# Editing an antibody against a PaaI family thioesterase

The antibody Fv studied here covers a patch of strands and adjoining loops on a PaaI family thioesterase from Comamonadaceae, where nonpolar side chains lie among charged ones. Nothing here has been measured: structures and outcomes alike are predictions.

Target: MRLIGAAQVPAPEGRVWVRLPELREELLNQLPAAHGGVIMALLDSVMSRAAGELPGAPSRTAVTVEMSSRFHRPGRGALLAEGWVVHATRSLCSCAAQLLDAEGRVVATGSGTFKYWLAPTTWQHHEKMPAKK

Starting binder: VH: DVQLQESGPSLVKPSQTLSLTCSVTGDSIEMYYLSWIRKFPGNRLEYMGYVNYQGKGFYNPSLKSRISITRDTSKNQYYLDLNSVTTEDTATYYCANFGLSYWGQGTLVTVSA VL: DIVLTQSPATLSVTPGNSVSLSCRASQSILDFLHWYQQKSHESPRLLIKYASTLESGIPSRFRGRGRGTRFRLSINSVETEDFGMYFCQQSYSSRYTFGGGTKLEIK

In silico complex, binder last:
């Protein structure tokens, strides 16, 4: 997120926010507007962070298993991504996200499944590994 | 070319519900976030909260369960309801886009016995 | 909540002179600080976004700077149309807050 100039900011309870205050030229497609890959990176980031920040999560790190995105309009100017947990198990987390432009219009929406990453040291402290893949 | 305009009563009695409408012209509100802000006598501004494009409201904790922000996409309107008002709720009320870059004209609501 | 403290509360100036208004945040808000002007009987008007970016249509005599906890709005060569209230607002947190305002008035 630092590479594209995005930063996590305080969000309402149960939500994760990442702001991108400036769309640098390197982040644009030919329209110009935010490149689809940049939008997907923002959606992925807020969902992954939402999974890891869920109270009681087995790990602060969650990796993307799959995600789906829908693009509603060109993203221009400052962007805000919002992510949240829909449902979680011991090993998996289902998340949703959306991206807003500076005026508060929805640019894109997303959903995804995330797997909690259990480092070898963390594994040594847990009695069992999450079973679902 | 989006325009916002607040409407509603200018006088509300204590303990009643303050209800305001924000009418939107120039675009559909279906995929849009909108904010409500108020300005008290003495020039203090307070962000009251917003409603997302799915109709879920997010509110300033200082207003607790007294506030509801809703919308009706078929009328292209947003609504503010503030329950159990007191004279301390006397203020000019504004709707604005989520980024606060454009605002309605504001409507003064006086809460008086 | 993030508290924004504006100073001075009132600033008296003769047109043609320059002024600087202060906004201080109770914690770092990076550059997520915005400046508004509000004249009597008007809605707030966005002047500066993200600490230093001039909003479209705003005269270049307005300039913002700052990052973290300390922010300033400068008005070079104040004009009679500039008198009114000035507010800072932070969007770092979803619980947006405003400063208490600075009244710019004719000396």
């Amino acid at each position: 997120m630092r590479l594209i100039g995005a930063a996590q900011v305080p969000a309402p309870e149960g939500r994760v926010w990442v702001r991108l205050p400036e769309l640098r030229e390197e982040l644009l497609n030919q329209l110009p507007a935010a490149h689809g890959g940049v939008i997907m990176a923002l959606l992925d980031s807020v969902m992954s962070r939402a999974a890891g920040e869920l109270p009681g999560a087995p790990s602060r790190t969650a990796v993307t298993v799959e995600m789906s995105s829908r693009f509603h309009r060109p993203g221009r100017g400052a962007l805000l991504a919002e992510g949240w947990v829909v449902h979680a198990t011991r090993s998996l987390c289902s998340c949703a996200a959306q991206l807003l432009d500076a005026e508060g219009r929805v640019v894109a929406t997303g959903s995804g499944t995330f797997k909690y990453w259990l480092a070898p040291t963390t594994w040594q402290h847990h009695e069992k590994m999450p079973a679902k893949k | 070319d989006v325009q916002l305009q607040e409407s509603g009563p200018s006088l509300v009695k204590p303990s009643q519900t303050l209800s305001l409408t924000c009418s939107v012209t120039g675009d559909s509100i279906e995929m849009y976030y909108l904010s409500w802000i108020r300005k008290f006598p003495g020039n203090r501004l307070e962000y009251m909260g917003y409603v997302n494009y799915q109709g879920k409201g997010f509110y300033n904790p200082s207003l607790k369960s007294r506030i509801s922000i809703t919308r009706d996409t078929s009328k292209n309107q947003y609504y503010l309801d503030l329950n159990s008002v007191t004279t301390e709720d006397t203020a000019t009320y504004y709707c604005a886009n989520f980024g606060l870059s454009y605002w309605g004209q504001g409507t003064l609501v006086t809460v008086s016995a | 909540d993030i508290v924004l403290t504006q100073s001075p509360a009132t600033l008296s100036v003769t047109p043609g002179n320059s002024v600087s208004l202060s906004c201080r945040a109770s914690q770092s808000i990076l550059d997520f600080l915005h400046w508004y002007q509000q004249k009597s009987h008007e809605s707030p008007r966005l002047l500066i976004k993200y600490a230093s970016t001039l909003e479209s249509g705003i005269p270049s005599r307005f300039r913002g700077r700052g990052r973290g906890t300390r922010f300033r709005l400068s008005i070079n060569s104040v004009e009679t149309e500039d008198f009114g209230m000035y507010f800072c607002q932070q969007s770092y947190s979803s619980r947006y807050t405003f400063g208490g305002g600075t009244k710019l008035e004719i000396k």

Numbering is sequential along each chain. Binder residues carry VH or VL, and unprefixed residues belong to the target. Each design edits the template, the best binder so far.

## The light chain and the target's N-terminal stretch

Is the design with VL p.Phe32Ser and VL p.Tyr92Leu predicted to bind more tightly than the template? No, modelled binding is far weaker, and both edits are dropped. VL Phe32 lies against Val9, Arg19 and Pro21, whereas serine only grazes Arg19. VL Leu92 keeps the tyrosine's contacts with Val9 and Pro10. A new salt bridge joins VL Asp31 to Arg19, but the one between VH Asp27 and Arg105 disappears. The missing phenyl ring is a plausible cause, though neither edit is tested alone.

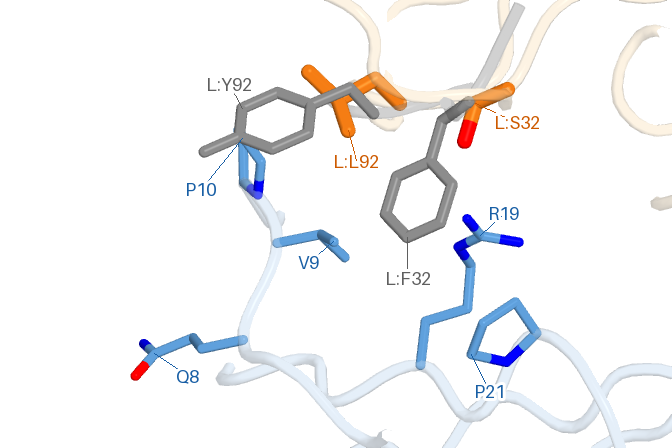
VL p.Tyr92Leu and VL p.Phe32Ser near Val9, Pro10, Arg19 and Pro21, with old side chains gray, new ones orange and target residues blue. Throughout, dashed lines are the polar contacts of just the one model drawn; some don't hold up in repeat predictions, and the text doesn't count them.

Could VL p.Ser94Trp cost the binder some of its grip? No, the predicted grip tightens, and this design becomes the template. Like serine, tryptophan touches Ala11, Pro12 and Trp17 and makes a main-chain hydrogen bond with Pro10. It adds a hydrogen bond to the Ala11 backbone, while VH Tyr50 gains contact with Pro12. The indole probably suits this spot by offering both a broad face and a hydrogen-bond donor.

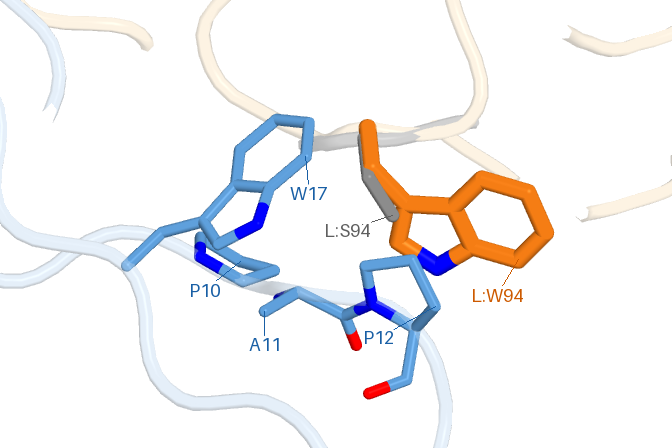
VL p.Ser94Trp beside Pro10, Ala11, Pro12 and Trp17.

## Around Pro12 and Trp17

Does the binder bind better with VH p.Tyr50Arg and VH p.Gly99Thr? No, it is predicted to do much worse, so the template stands. VH Tyr50 rests on Pro12 and Trp17, and VH Gly99 skims Ala102 and Glu103. The edited binder has no reliable modelled placement. Burying a charge or stiffening a glycine-containing loop could each be responsible.

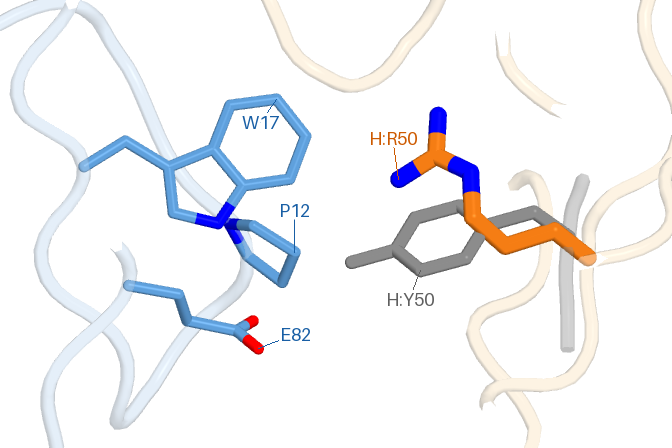
VH p.Tyr50Arg with Pro12, Trp17 and Glu82.

Is it correct to say that VL p.Trp94Met outperforms the template? No, it falls far short in the prediction, and tryptophan stays. No dependable pose emerges, so there are no new contacts to compare. Methionine lacks the indole's flat face and donor, but so does the original serine, which supports a pose. Hydrophobicity alone seems insufficient here.

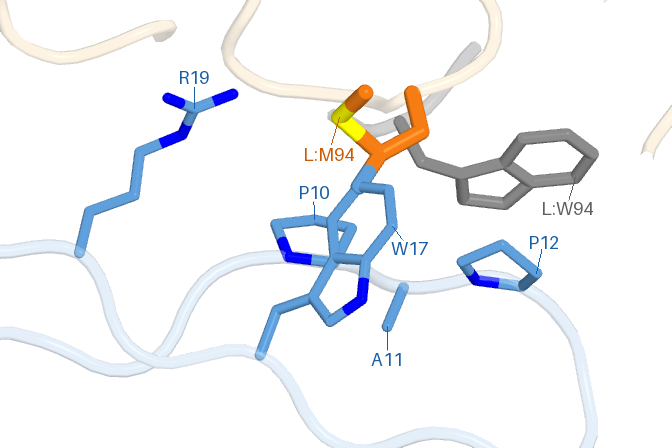
VL p.Trp94Met among Pro10, Ala11, Pro12, Trp17 and Arg19.

## Glu103, Arg19 and the nearby Pro10 loop

Would you expect VH p.Tyr102Arg with VL p.Ser91Asp to loosen the hold? The computed hold tightens, and both edits enter the template. VH Arg102 retains the tyrosine's contact with Glu103 and adds a salt bridge. VL Asp91 keeps the backbone hydrogen bond to Arg19 and also pairs with its charge. VH Asn97 gains a hydrogen bond to Glu103, and VL Tyr50 replaces VL Tyr96 in bonding to Arg19. Complementary charge is a likely explanation, although each edit's share is unknown.

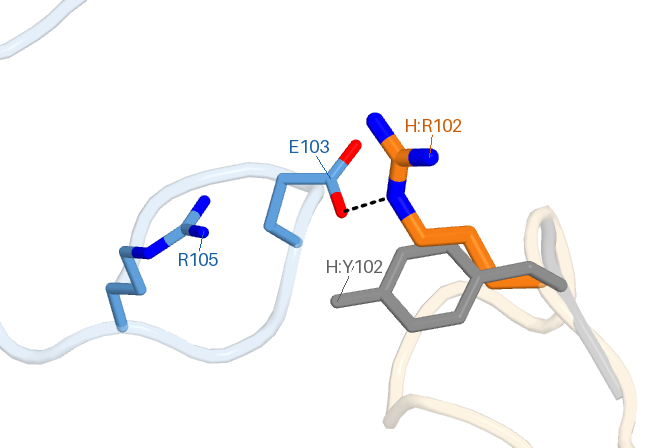
VH p.Tyr102Arg near Glu103 and Arg105.

Does VL p.Trp94Val give tighter predicted binding than the template? No, it is far weaker and is discarded. Valine still reaches Ala11, Pro12 and Trp17, but both hydrogen bonds to the Pro10–Ala11 backbone vanish. VH Tyr50 also loses Pro12 and Trp17, and VL Ser93 loses Pro10. Branching close to the main chain may disturb the loop's alignment, which new VH contacts elsewhere apparently cannot offset.

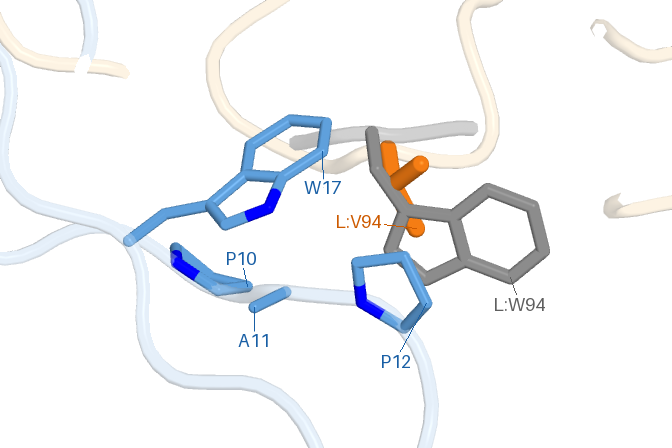
VL p.Trp94Val against Pro10, Ala11, Pro12 and Trp17.

## The first two VH loops

Could VH p.Tyr32Phe and VL p.Asp31Glu weaken the grip? The modelled grip stays about as before, and the template is retained. VH Phe32 lies against Arg105 just as tyrosine does, suggesting that the hydroxyl matters little. VL Asp31 has no persistent partner, and the longer glutamate merely brushes Pro21.

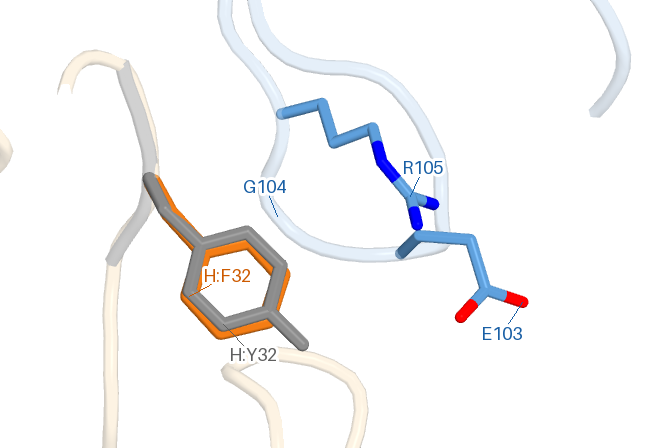
VH p.Tyr32Phe beside Glu103, Gly104 and Arg105.

Is binding better with VH p.Tyr33Asn and VH p.Tyr50Ile? No, it is predicted to be about the same, and neither edit is kept. VH Asn33 gives up the tyrosine's hydrogen bonds to Glu82 and Gln98, but preserves the Leu100 contact and the main-chain bond with Gly104, adding another bond to that backbone. VH Ile50 loses touch with Pro12 and Trp17. Gains elsewhere, including a VH Asp27 salt bridge with Arg73, may compensate. Neither tyrosine appears indispensable.

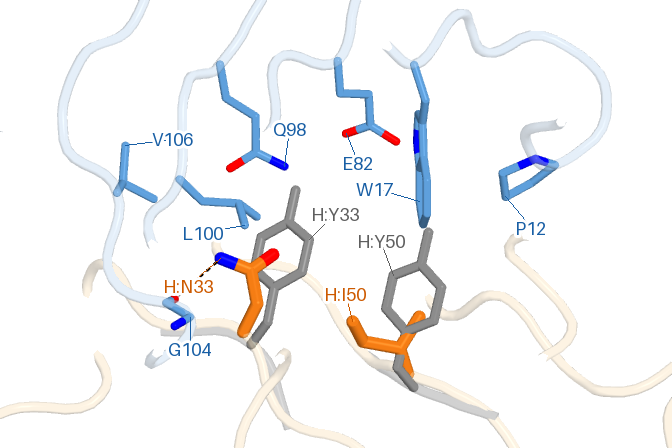
VH p.Tyr33Asn and VH p.Tyr50Ile with Pro12, Trp17, Glu82, Gln98, Leu100 and Gly104.

## From Pro10 to Pro21

Is it correct that restoring two serines, through VL p.Asp91Ser and VL p.Trp94Ser, outperforms the template? No, the design is predicted to underperform and is set aside. VL Ser91 loses the salt bridge with Arg19, and VL Ser94 loses the bond to Ala11. Both keep their main-chain hydrogen bonds, which may explain why the decline is milder than with valine at VL 94.

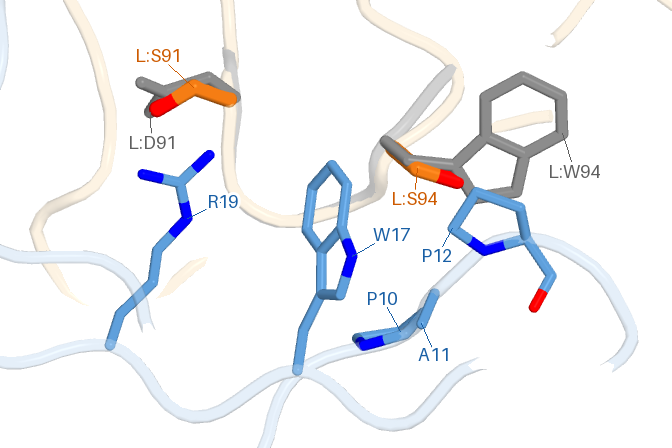
VL p.Trp94Ser and VL p.Asp91Ser near Pro10, Ala11, Pro12, Trp17 and Arg19.

Would you expect VH p.Asn52Asp with VL p.Asp31Trp to loosen the hold? The predicted hold is essentially unchanged, and the template stays. VH Asp52 turns a glancing contact with Arg15 into a salt bridge, and VL Trp31 settles against Pro21, where aspartate has no lasting contact. Meanwhile VL Tyr50 loses its bond to Arg19. That loss, or the cost of shedding water, may cancel the gains.

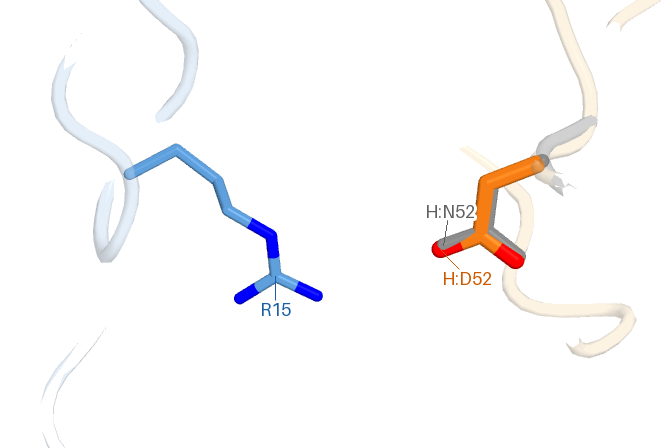
VH p.Asn52Asp beside Arg15.

Is the design with VH p.Ser101Thr and VL p.Asp91Tyr predicted to bind more tightly? No, binding is much the same, so neither edit carries forward. VH Thr101 skims Glu103, as serine does, and also Ala102. VL Tyr91 preserves the backbone bond to Arg19 and trades the salt bridge for packing, while VL Tyr96 takes over from VL Tyr50 as a hydrogen-bond partner. Arg19 seems to accept either an acid or an aromatic ring.

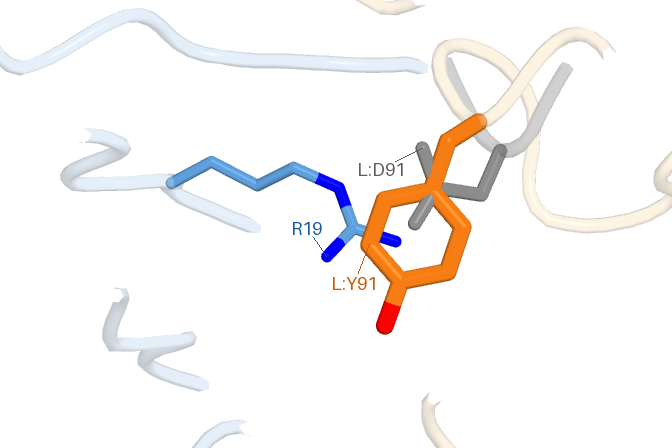
VL p.Asp91Tyr against Arg19.

Could VH p.Phe58Tyr and VL p.Tyr92Ile cost some grip? Yes, the computed grip loosens, and both are dropped. VH Tyr58 stays on Pro12 and exchanges packing against Arg15 for a hydrogen bond. VL Ile92 holds Val9 but loses Pro10, and VL Trp94 loses both hydrogen bonds to the target backbone. A shifted VL loop could explain the decline, though the edits are not separated.

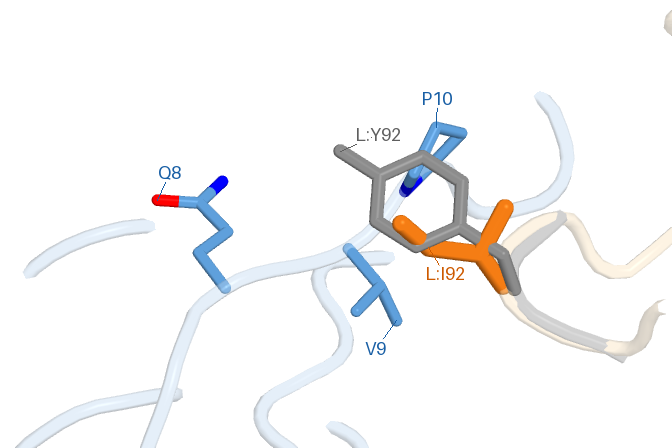
VL p.Tyr92Ile near Gln8, Val9 and Pro10.

## The Gln98 strand and Trp17

Does the binder do better with VH p.Tyr33Asn and VL p.Trp94Leu? No, far worse by prediction, and the template stands. VH Tyr33 bonds to Glu82, Gln98 and Gly104, and VL Trp94 engages Pro10 through Pro12, but the edited design yields no trustworthy pose. Suspicion falls on leucine, since VH Asn33 is tolerated in another pairing, while methionine and valine each fare badly at VL 94.

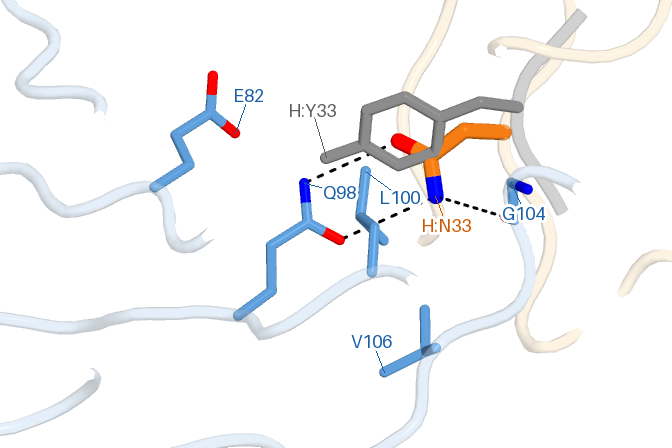
VH p.Tyr33Asn with Glu82, Gln98, Leu100, Gly104 and Val106.

Is it correct to say that VH p.Tyr53Ser with VL p.Tyr96Phe outperforms the template? Yes, it is predicted to bind better and becomes the template. VH Ser53 replaces packing against Gln98 and Val106 with a hydrogen bond to Gln98. VL Phe96 lightly touches Trp17, where tyrosine has no stable partner. VH Asn97 engages Glu103 more fully, while VH Tyr33 stops packing against Gln98. A small polar residue may suit Gln98, but either edit could account for the gain.

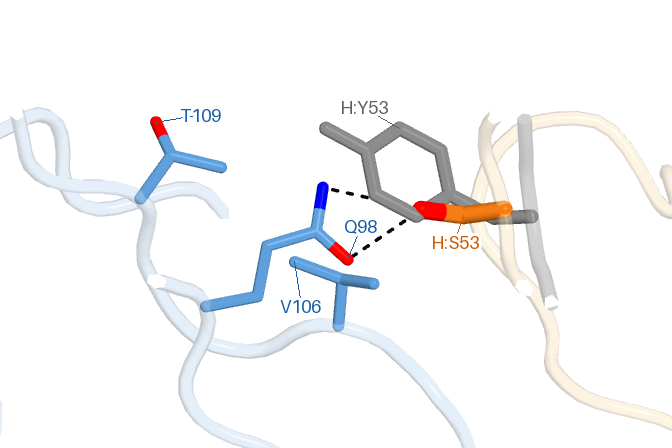
VH p.Tyr53Ser near Gln98, Val106 and Thr109.

## What the target wants

The best design is predicted to bind far better than the start. It carries VH p.Tyr53Ser and p.Tyr102Arg, with VL p.Ser91Asp, p.Ser94Trp and p.Tyr96Phe.

Final binder: VH: DVQLQESGPSLVKPSQTLSLTCSVTGDSIEMYYLSWIRKFPGNRLEYMGYVNSQGKGFYNPSLKSRISITRDTSKNQYYLDLNSVTTEDTATYYCANFGLSRWGQGTLVTVSA VL: DIVLTQSPATLSVTPGNSVSLSCRASQSILDFLHWYQQKSHESPRLLIKYASTLESGIPSRFRGRGRGTRFRLSINSVETEDFGMYFCQQDYSWRFTFGGGTKLEIK

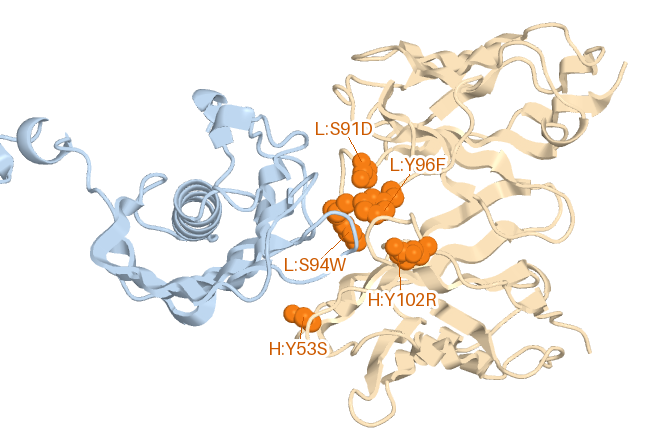
The final complex, with the target pale blue, the binder pale orange and side chains that differ from the start as orange spheres.

The predictions most clearly favor tryptophan at VL 94, covering Pro12 and Trp17 and bonding to the Pro10–Ala11 backbone. On evidence from paired edits, they also favor aromatic rings at VL 32 and VL 92 near Val9, arginine at VH 102 opposite Glu103, and aspartate or tyrosine at VL 91 against Arg19. The same caveat applies to serine at VH 53 beside Gln98, combined with phenylalanine at VL 96.

VH Phe98 on Trp17, Leu80 and Leu100, VH Met31 on His72 and Val106, and VH Asp27 opposite Arg105 also carry the modelled interface, though none is varied.

The predictions argue against aliphatic side chains at VL 94, against combining VH Arg50 with VH Thr99, and against edits that break the hydrogen bonds to the Pro10–Ala11 backbone. Extra contacts at Arg15 and Pro21 bring no evident predicted benefit.